User: A tryptophan stands out at this site, on a helix beside cysteine-bearing loops of a RING-type domain-containing protein from Glossina. I have that target and a nanobody binder, each numbered sequentially along its chain.

Target: MSHNNNLNISNLRHHVDRLQQMLNDWEELNEVITSSTEDVSNADNDSLLNDHQILEAMQGACDEFSRDLRTVKINMLPSNEYNIEMSNGDQLSCAICINDFLSKEIIRTLPCNHRFHVECIDKWLQSNSTCPMCRARVIHE

Starting nanobody: QVQLQESGGGLVQAGGSLRLSCAVSGITFSELFMYWYRQAPGKQRELVAIINPGGSTRYADSAKGRFTISRDNTKNTVYLQMDNLKPEDTAVYYCNASNPYDDYWGQGTQVTVSS

Modelled complex:
């Protein structure tokens, strides 16, 4: 009996959306705290240093969480092995590397229906939230 | 140091033409996705045209049939040929370049179309 890896994507998406909202709330709080701390003048230096260390730790945790959440969102995008029957449309190659899709390669399909080698688009999406071919938004924050 | 340098903007009468250029240096041009954006005063910056590394192009509805994006990989330059210009095309036009690592913007060039 294989462990079932068919996660309920609908449930997973709901949890990802809740985590994204949590991250957004944390980032807003960090901005408020940072702005308030910068406005405090002549504060006790020992107390101010401890507050800065806490804020830096919180920001570091938020940054790490944000990167992890982005990776999850990318991995949730549909992917499949390429076969010639998938080429009934317009796209026979990856626009990022400019190489043809070959049988058994893993291809990721974006919500805009543009397709890429999984390695190419996943790297792109770490730093870009939009499709390179049409600029449609792929990663929502 | 990566630089995107736009040129070719200016004042033109409605119905006229302009050709914008964006010279790219400091990075491998042939791998870049190149974009033209524009921003009219008080409006959001909007996409005008895309050209991918392989030369395939896409256009915003407002530009289709009038504008042509092209690239010359030997000169590291992307172009926007703008024909049949209208006063609504008045904006600052920006060159944008992307690869999987980074996103780069030019300073913009003003295009003004008088009626």
């Amino acid at each position: 009996m294989s462990h079932n890896n068919n996660l309920n994507i609908s449930n997973l998406r709901h949890h990802v959306d809740r985590l994204q909202q949590m991250l957004n709330d944390w980032e807003e709080l960090n901005e408020v705290i940072t702005s308030s701390t910068e406005d405090v003048s002549n504060a006790d230096n020992d107390s101010l240093l401890n507050d800065h260390q806490i804020l830096e730790a919180m920001q570091g945790a938020c940054d790490e969480f944000s990167r992890d959440l982005r990776t999850v969102k990318i991995n949730m995008l549909p992917s499949n092995e390429y076969n010639i029957e998938m080429s009934n449309g317009d796209q026979l190659s990856c626009a990022i590397c400019i190489n043809d899709f070959l049988s058994k390669e893993i291809i990721r399909t974006l919500p805009c229906n543009h397709r890429f080698h999984v390695e190419c688009i996943d790297k792109w999406l770490q730093s870009n939230s939009t499709c390179p071919m049409c600029r449609a938004r792929v990663i929502h924050e | 140091q990566v630089q995107l340098q736009e040129s070719g903007g200016g004042l033109v009468q409605a119905g006229g033409s302009l050709r914008l250029s964006c010279a790219v240096s400091g990075i491998t041009f042939s791998e870049l996705f190149m974009y033209w954006y524009r921003q009219a005063p008080g409006k959001q910056r909007e996409l005008v045209a895309i050209i991918n590394p392989g030369g395939s192009t896409r256009y915003a509805d407002s530009a289709k049939g009038r504008f042509t994006i092209s690239r010359d990989n030997t000169k590291n330059t992307v172009y926007l040929q703008m024909d049949n210009l209208k006063p609504e095309d008045t904006a600052v036009y920006y060159c944008n370049a992307s690869n999987p690592y980074d996103d780069y913007w030019g300073q913009g060039t003003q295009v003004t179309v008088s009626s």

Reply: Every structure and effect on binding discussed here comes from computation, with nothing measured. Each candidate changes the nanobody and is compared with the running best, initially your starting sequence.

User: With Asn52Asp, does the binder hold the target any differently?

Reply: Yes, it is predicted to hold better, and becomes the running best. The starting nanobody has no reliable placement, whereas this one settles with Asp52, in CDR2, grazing the target's Ala95. So faint a contact does not explain the gain.

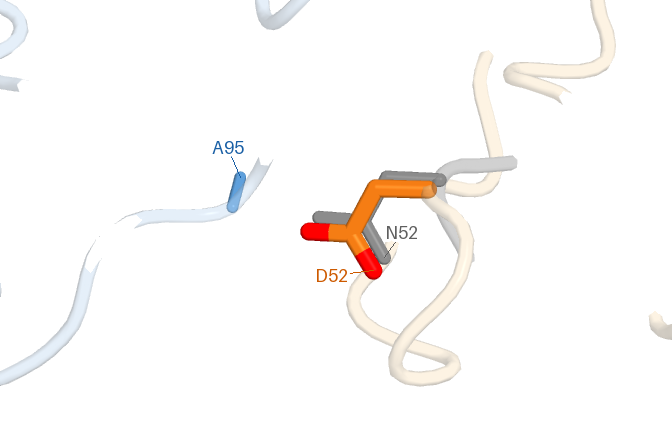
Asn52Asp near Ala95, with old side chains gray, new ones orange and target residues blue. Only one of the repeated predictions is pictured each time, with dashes for its possible hydrogen bonds; the description keeps to bonds found in a majority of the models.

User: Would Arg58Lys with Asp103Val strengthen the grip?

Reply: No, the predicted grip is far weaker, with no dependable binding position. CDR2's Arg58 only brushes the target's His114, Met133 and Cys134, while CDR3's Asp103 forms a salt bridge with its Arg135. Losing that charge may matter, but the changes are not separated here.

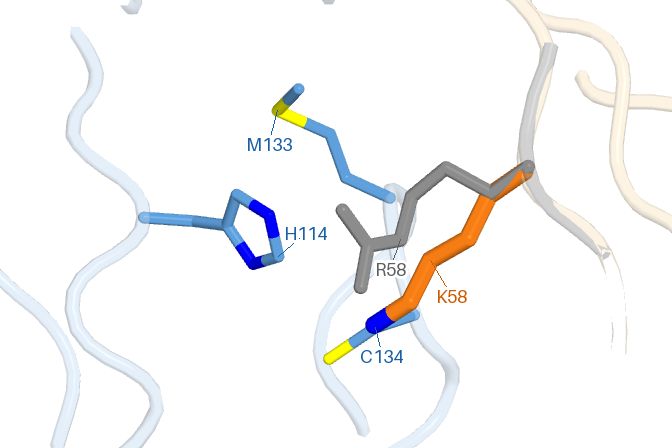
Arg58Lys overlaid on the earlier pose, near His114, Met133 and Cys134.

User: How does Ser98Val compare with the running best in affinity?

Reply: It falls far short in the prediction and finds no clear placement. Ser98, in CDR3, rests against the target's Trp124 and hydrogen-bonds to Arg135. Valine is bulkier and lacks the hydroxyl, either of which could be responsible.

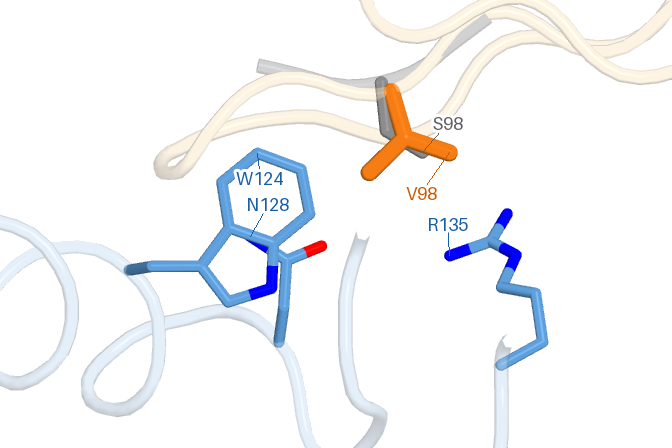
Ser98Val overlaid on the earlier pose, near Trp124, Asn128 and Arg135.

User: Would Glu31Asp with Leu32Tyr outcompete the running best?

Reply: No, it is predicted to lose. Neither CDR1 position makes lasting target contact before or after, yet the binder's Asp103 loses its salt bridge to the target's Arg135. That suggests an indirect effect, perhaps through loop shape.

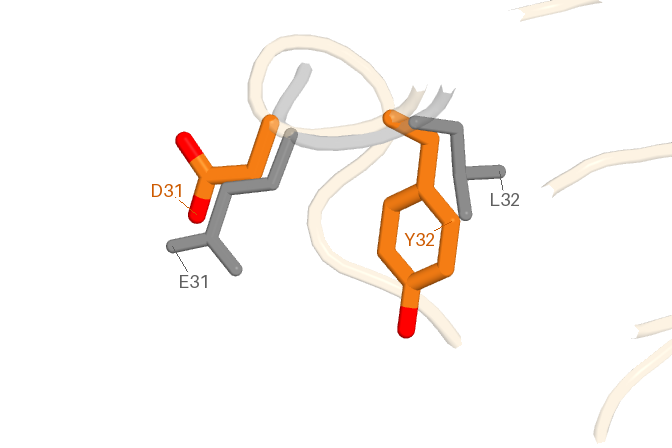
Glu31Asp and Leu32Tyr, with no target residue close enough to draw.

User: Does Asp103Ser enhance binding?

Reply: No, it sharply reduces predicted binding, leaving the placement uncertain. Neutral serine cannot replace the salt bridge to the target's Arg135. This change comes alone, strengthening the inference that position 103 needs its negative charge.

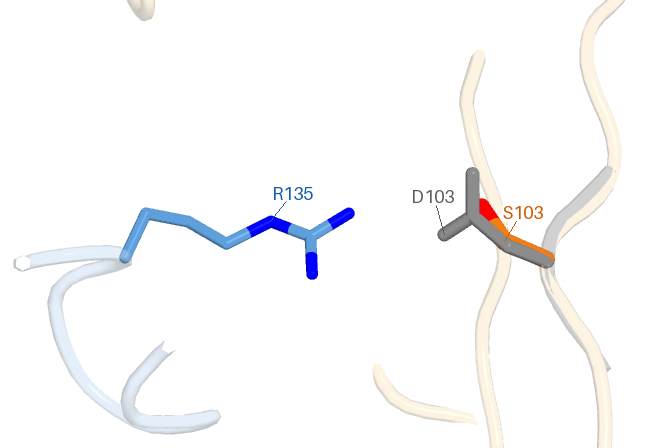
Asp103Ser overlaid on the earlier pose, near Arg135.

User: If we swap in Asn99Glu, does the hold differ?

Reply: Yes, the modelled binder loses much of its hold and has no settled position. Asn99, in CDR3, has a backbone hydrogen bond with the target's Asn128. Glutamate could in principle keep such a bond, so the contacts leave this unexplained.

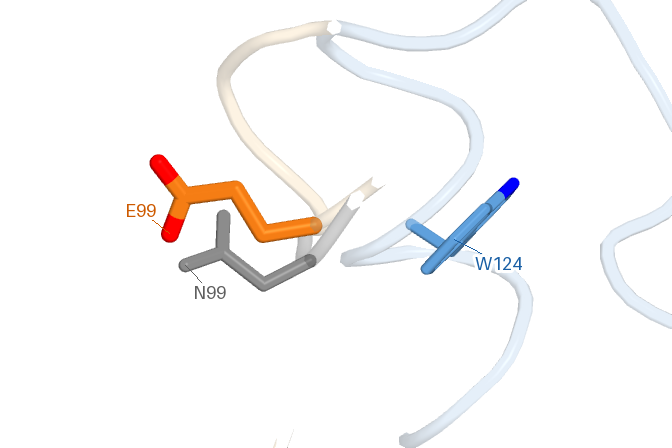
Asn99Glu near Trp124.

User: Would Tyr101Leu tighten the grip?

Reply: No, the computed grip weakens greatly, and no convincing arrangement emerges. Tyr101, in CDR3, lies against the target's helical Lys123 and hydrogen-bonds to it. Leucine offers neither a flat ring nor a hydroxyl, probably making it a poorer partner for lysine.

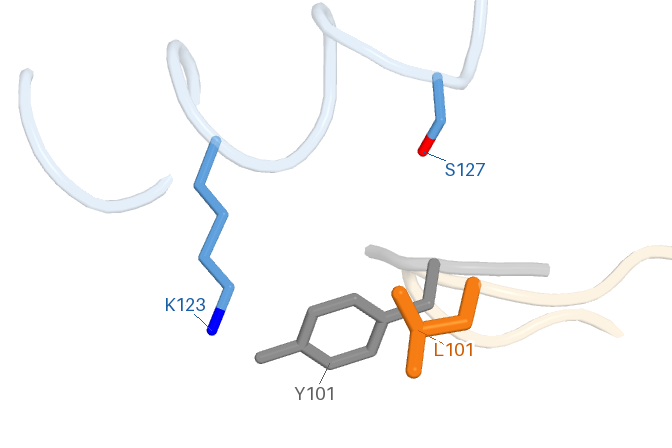
Tyr101Leu near Lys123 and Ser127.

User: Where does Phe33Val stand in affinity?

Reply: It is predicted to fall well below the running best, without a reliable placement. Phe33, in CDR1, nestles among the target's Ala95, Ile96, Trp124 and Pro132. Valine is probably too small to span that hydrophobic patch.

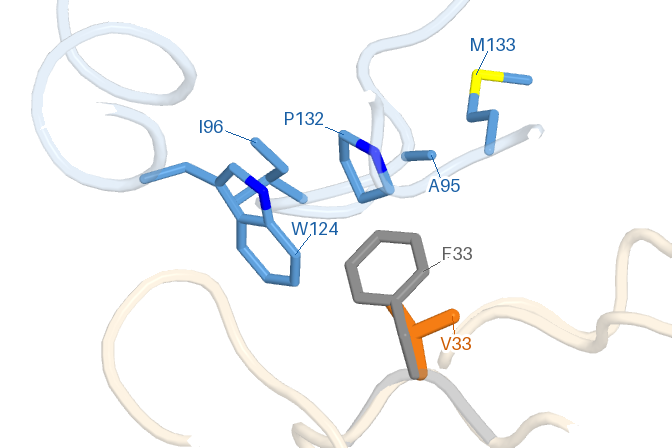
Phe33Val overlaid on the earlier pose, near Ala95, Ile96, Trp124 and Pro132.

User: Would Pro100Val beat the running best to the target?

Reply: Yes, the prediction says it would, so it is carried forward. Both proline and valine at this CDR3 position press against the target's Lys123 and Trp124. The partners are unchanged, so a closer fit or freer backbone is only a possible explanation.

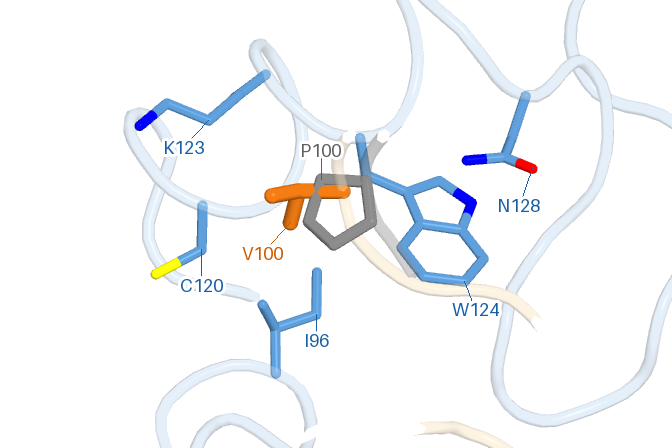
Pro100Val near Ile96, Lys123 and Trp124.

User: Does Phe33Trp improve binding?

Reply: No, predicted binding drops steeply and the placement becomes unclear. The larger ring may crowd the target's Ala95, Ile96, Trp124 and Pro132, where phenylalanine sits. Together with the valine result, this suggests a patch selective for size and shape.

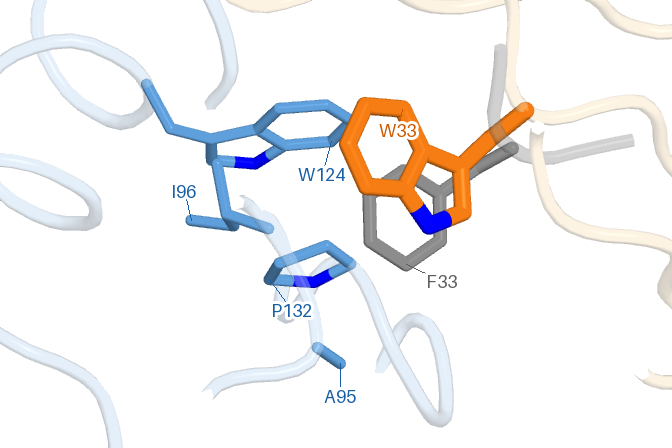
Phe33Trp near Ala95, Ile96, Trp124 and Pro132.

User: Does the binder hold on differently with Tyr35Ser?

Reply: Yes, its predicted hold is much poorer, with no trustworthy position. Tyr35, in CDR1, hydrogen-bonds to the backbone of the target's Pro132 and leans on Arg135. Serine keeps a hydroxyl but probably lacks the reach for either role.

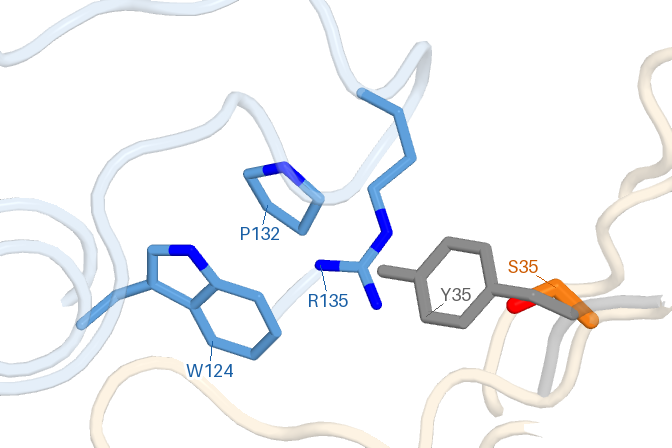
Tyr35Ser overlaid on the earlier pose, near Pro132 and Arg135.

User: Would Ile50Thr with Arg58Thr strengthen the grip?

Reply: Yes, predicted binding strengthens, and both CDR2 changes stay. Ile50 rests on the target's Cys134, whereas Thr50 lies against Met133 and hydrogen-bonds to its backbone. In the running best, Arg58 also bonds to that backbone, as does Thr58 afterward.

Elsewhere, the binder's Tyr35 and Asp52 gain packing against the target's Pro132 and Ala95, respectively, while its Tyr101 loses a backbone hydrogen bond with Ser127. Small hydroxyl-bearing side chains may suit this loop, but neither change can take sole credit.

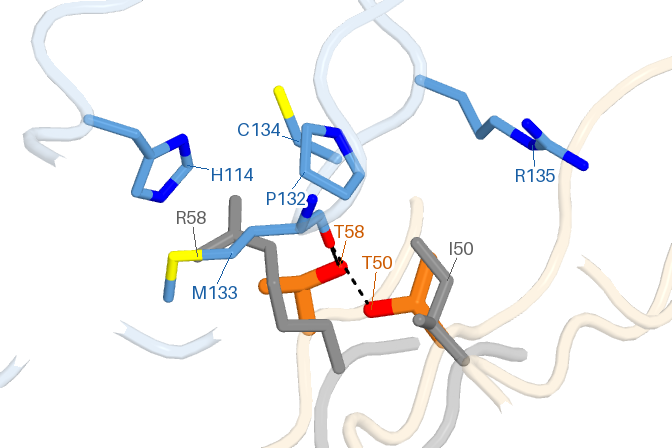
Ile50Thr and Arg58Thr near Pro132, Met133 and Cys134.

User: How does Pro53Val compare in affinity?

Reply: It falls short of the running best in the prediction. Valine keeps this CDR2 position's contact with the target's Ile98, but the binder's Thr50 stops pressing against Met133. Proline's rigidity may help position the loop.

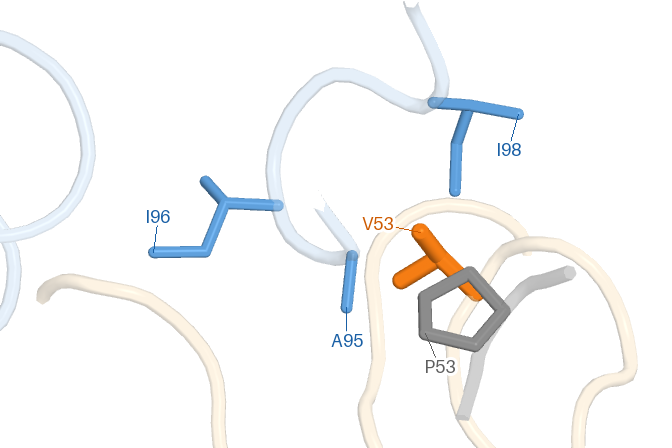
Pro53Val near Ala95, Ile96 and Ile98.

User: Would Met34Leu with Gly54Arg outcompete the running best?

Reply: Yes, it is expected to, and both changes are kept. Position 34, in CDR1, makes no lasting target contact either way. In CDR2, Gly54 merely skims the target's Ile98, whereas Arg54 hydrogen-bonds to Ser93, including its backbone, and lies along Ala95. The binder's Asn99 loses its bond with the target's Asn128. Arginine's reach plausibly helps, though its effect is not isolated.

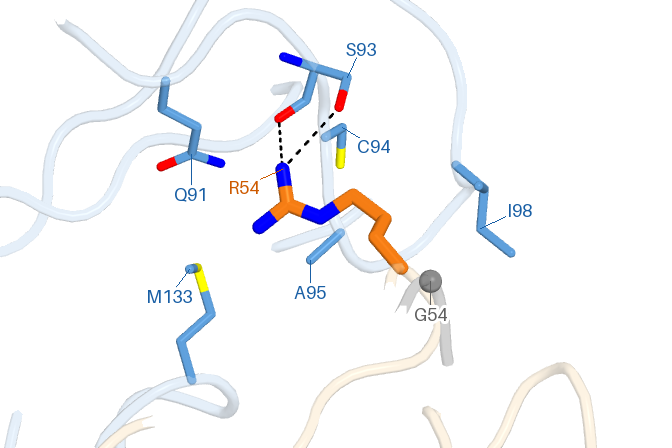
Gly54Arg near Ser93, Ala95 and Ile98.

User: Does Arg54Phe with Asn99Phe enhance binding?

Reply: No, it greatly reduces computed binding, and no firm placement remains. Phenylalanine cannot reproduce Arg54's side-chain hydrogen bonding at the target's Ser93. It also adds bulk where Asn99 now only grazes the target's Trp124. Either change could contribute.

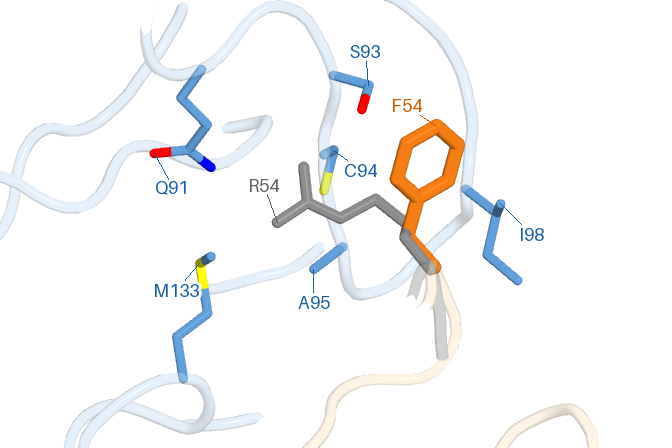
Arg54Phe near Ser93, Ala95 and Ile98.

User: If we swap in Thr50Tyr, is the hold any different?

Reply: Yes, it is predicted to be far weaker, with no well-defined position. Thr50 hydrogen-bonds to the backbone of the target's Met133. Since both isoleucine and threonine are accommodated here, tyrosine is probably too large.

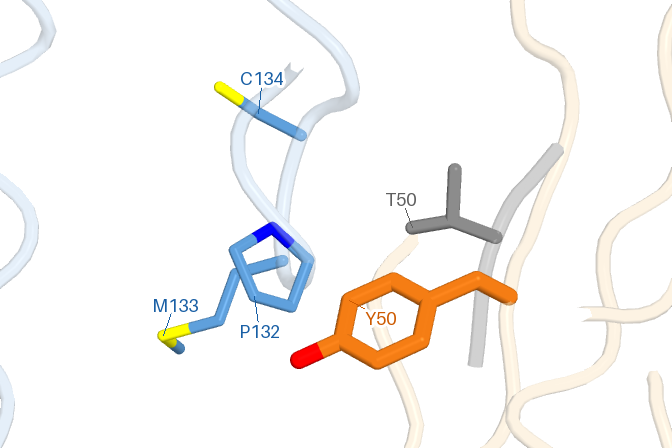
Thr50Tyr near Pro132, Met133 and Cys134.

User: Which design comes out best overall?

Reply: The one combining Met34Leu, Ile50Thr, Asn52Asp, Gly54Arg, Arg58Thr and Pro100Val. It is predicted to bind far better than the start, with moderate confidence in the modelled interface.

Final nanobody: QVQLQESGGGLVQAGGSLRLSCAVSGITFSELFLYWYRQAPGKQRELVATIDPRGSTTYADSAKGRFTISRDNTKNTVYLQMDNLKPEDTAVYYCNASNVYDDYWGQGTQVTVSS

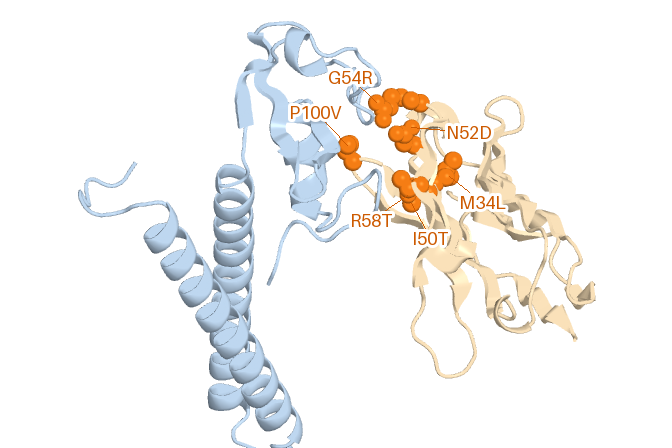
The final complex, with the target pale blue, the binder pale orange and side chains differing from the start as orange spheres.

User: What does this target want from a binder?

Reply: The predictions favor surrounding the target's Arg135 with an acidic Asp103, a small polar Ser98 and an aromatic Tyr35. The binder's Asn96 and framework residues Tyr37 and Leu47 also contact that arginine, though they are never varied.

The target's hydrophobic patch around Trp124 favors phenylalanine at binder position 33, while its helix suits a compact nonpolar Val100 and a hydrogen-bonding ring at Tyr101. In CDR2, the predictions favor a small polar Thr50 by the target's Met133 backbone, Asp52 by Ala95, a rigid Pro53 by Ile98 and a long hydrogen-bond donor, Arg54, by Ser93.

They argue against removing the charge at binder position 103, resizing the ring at 33, replacing the tyrosines at 35 and 101 with smaller residues, adding bulk at 50 or 98, or putting glutamate at 99. Even positions without steady target contact, such as 31 and 32, call for care.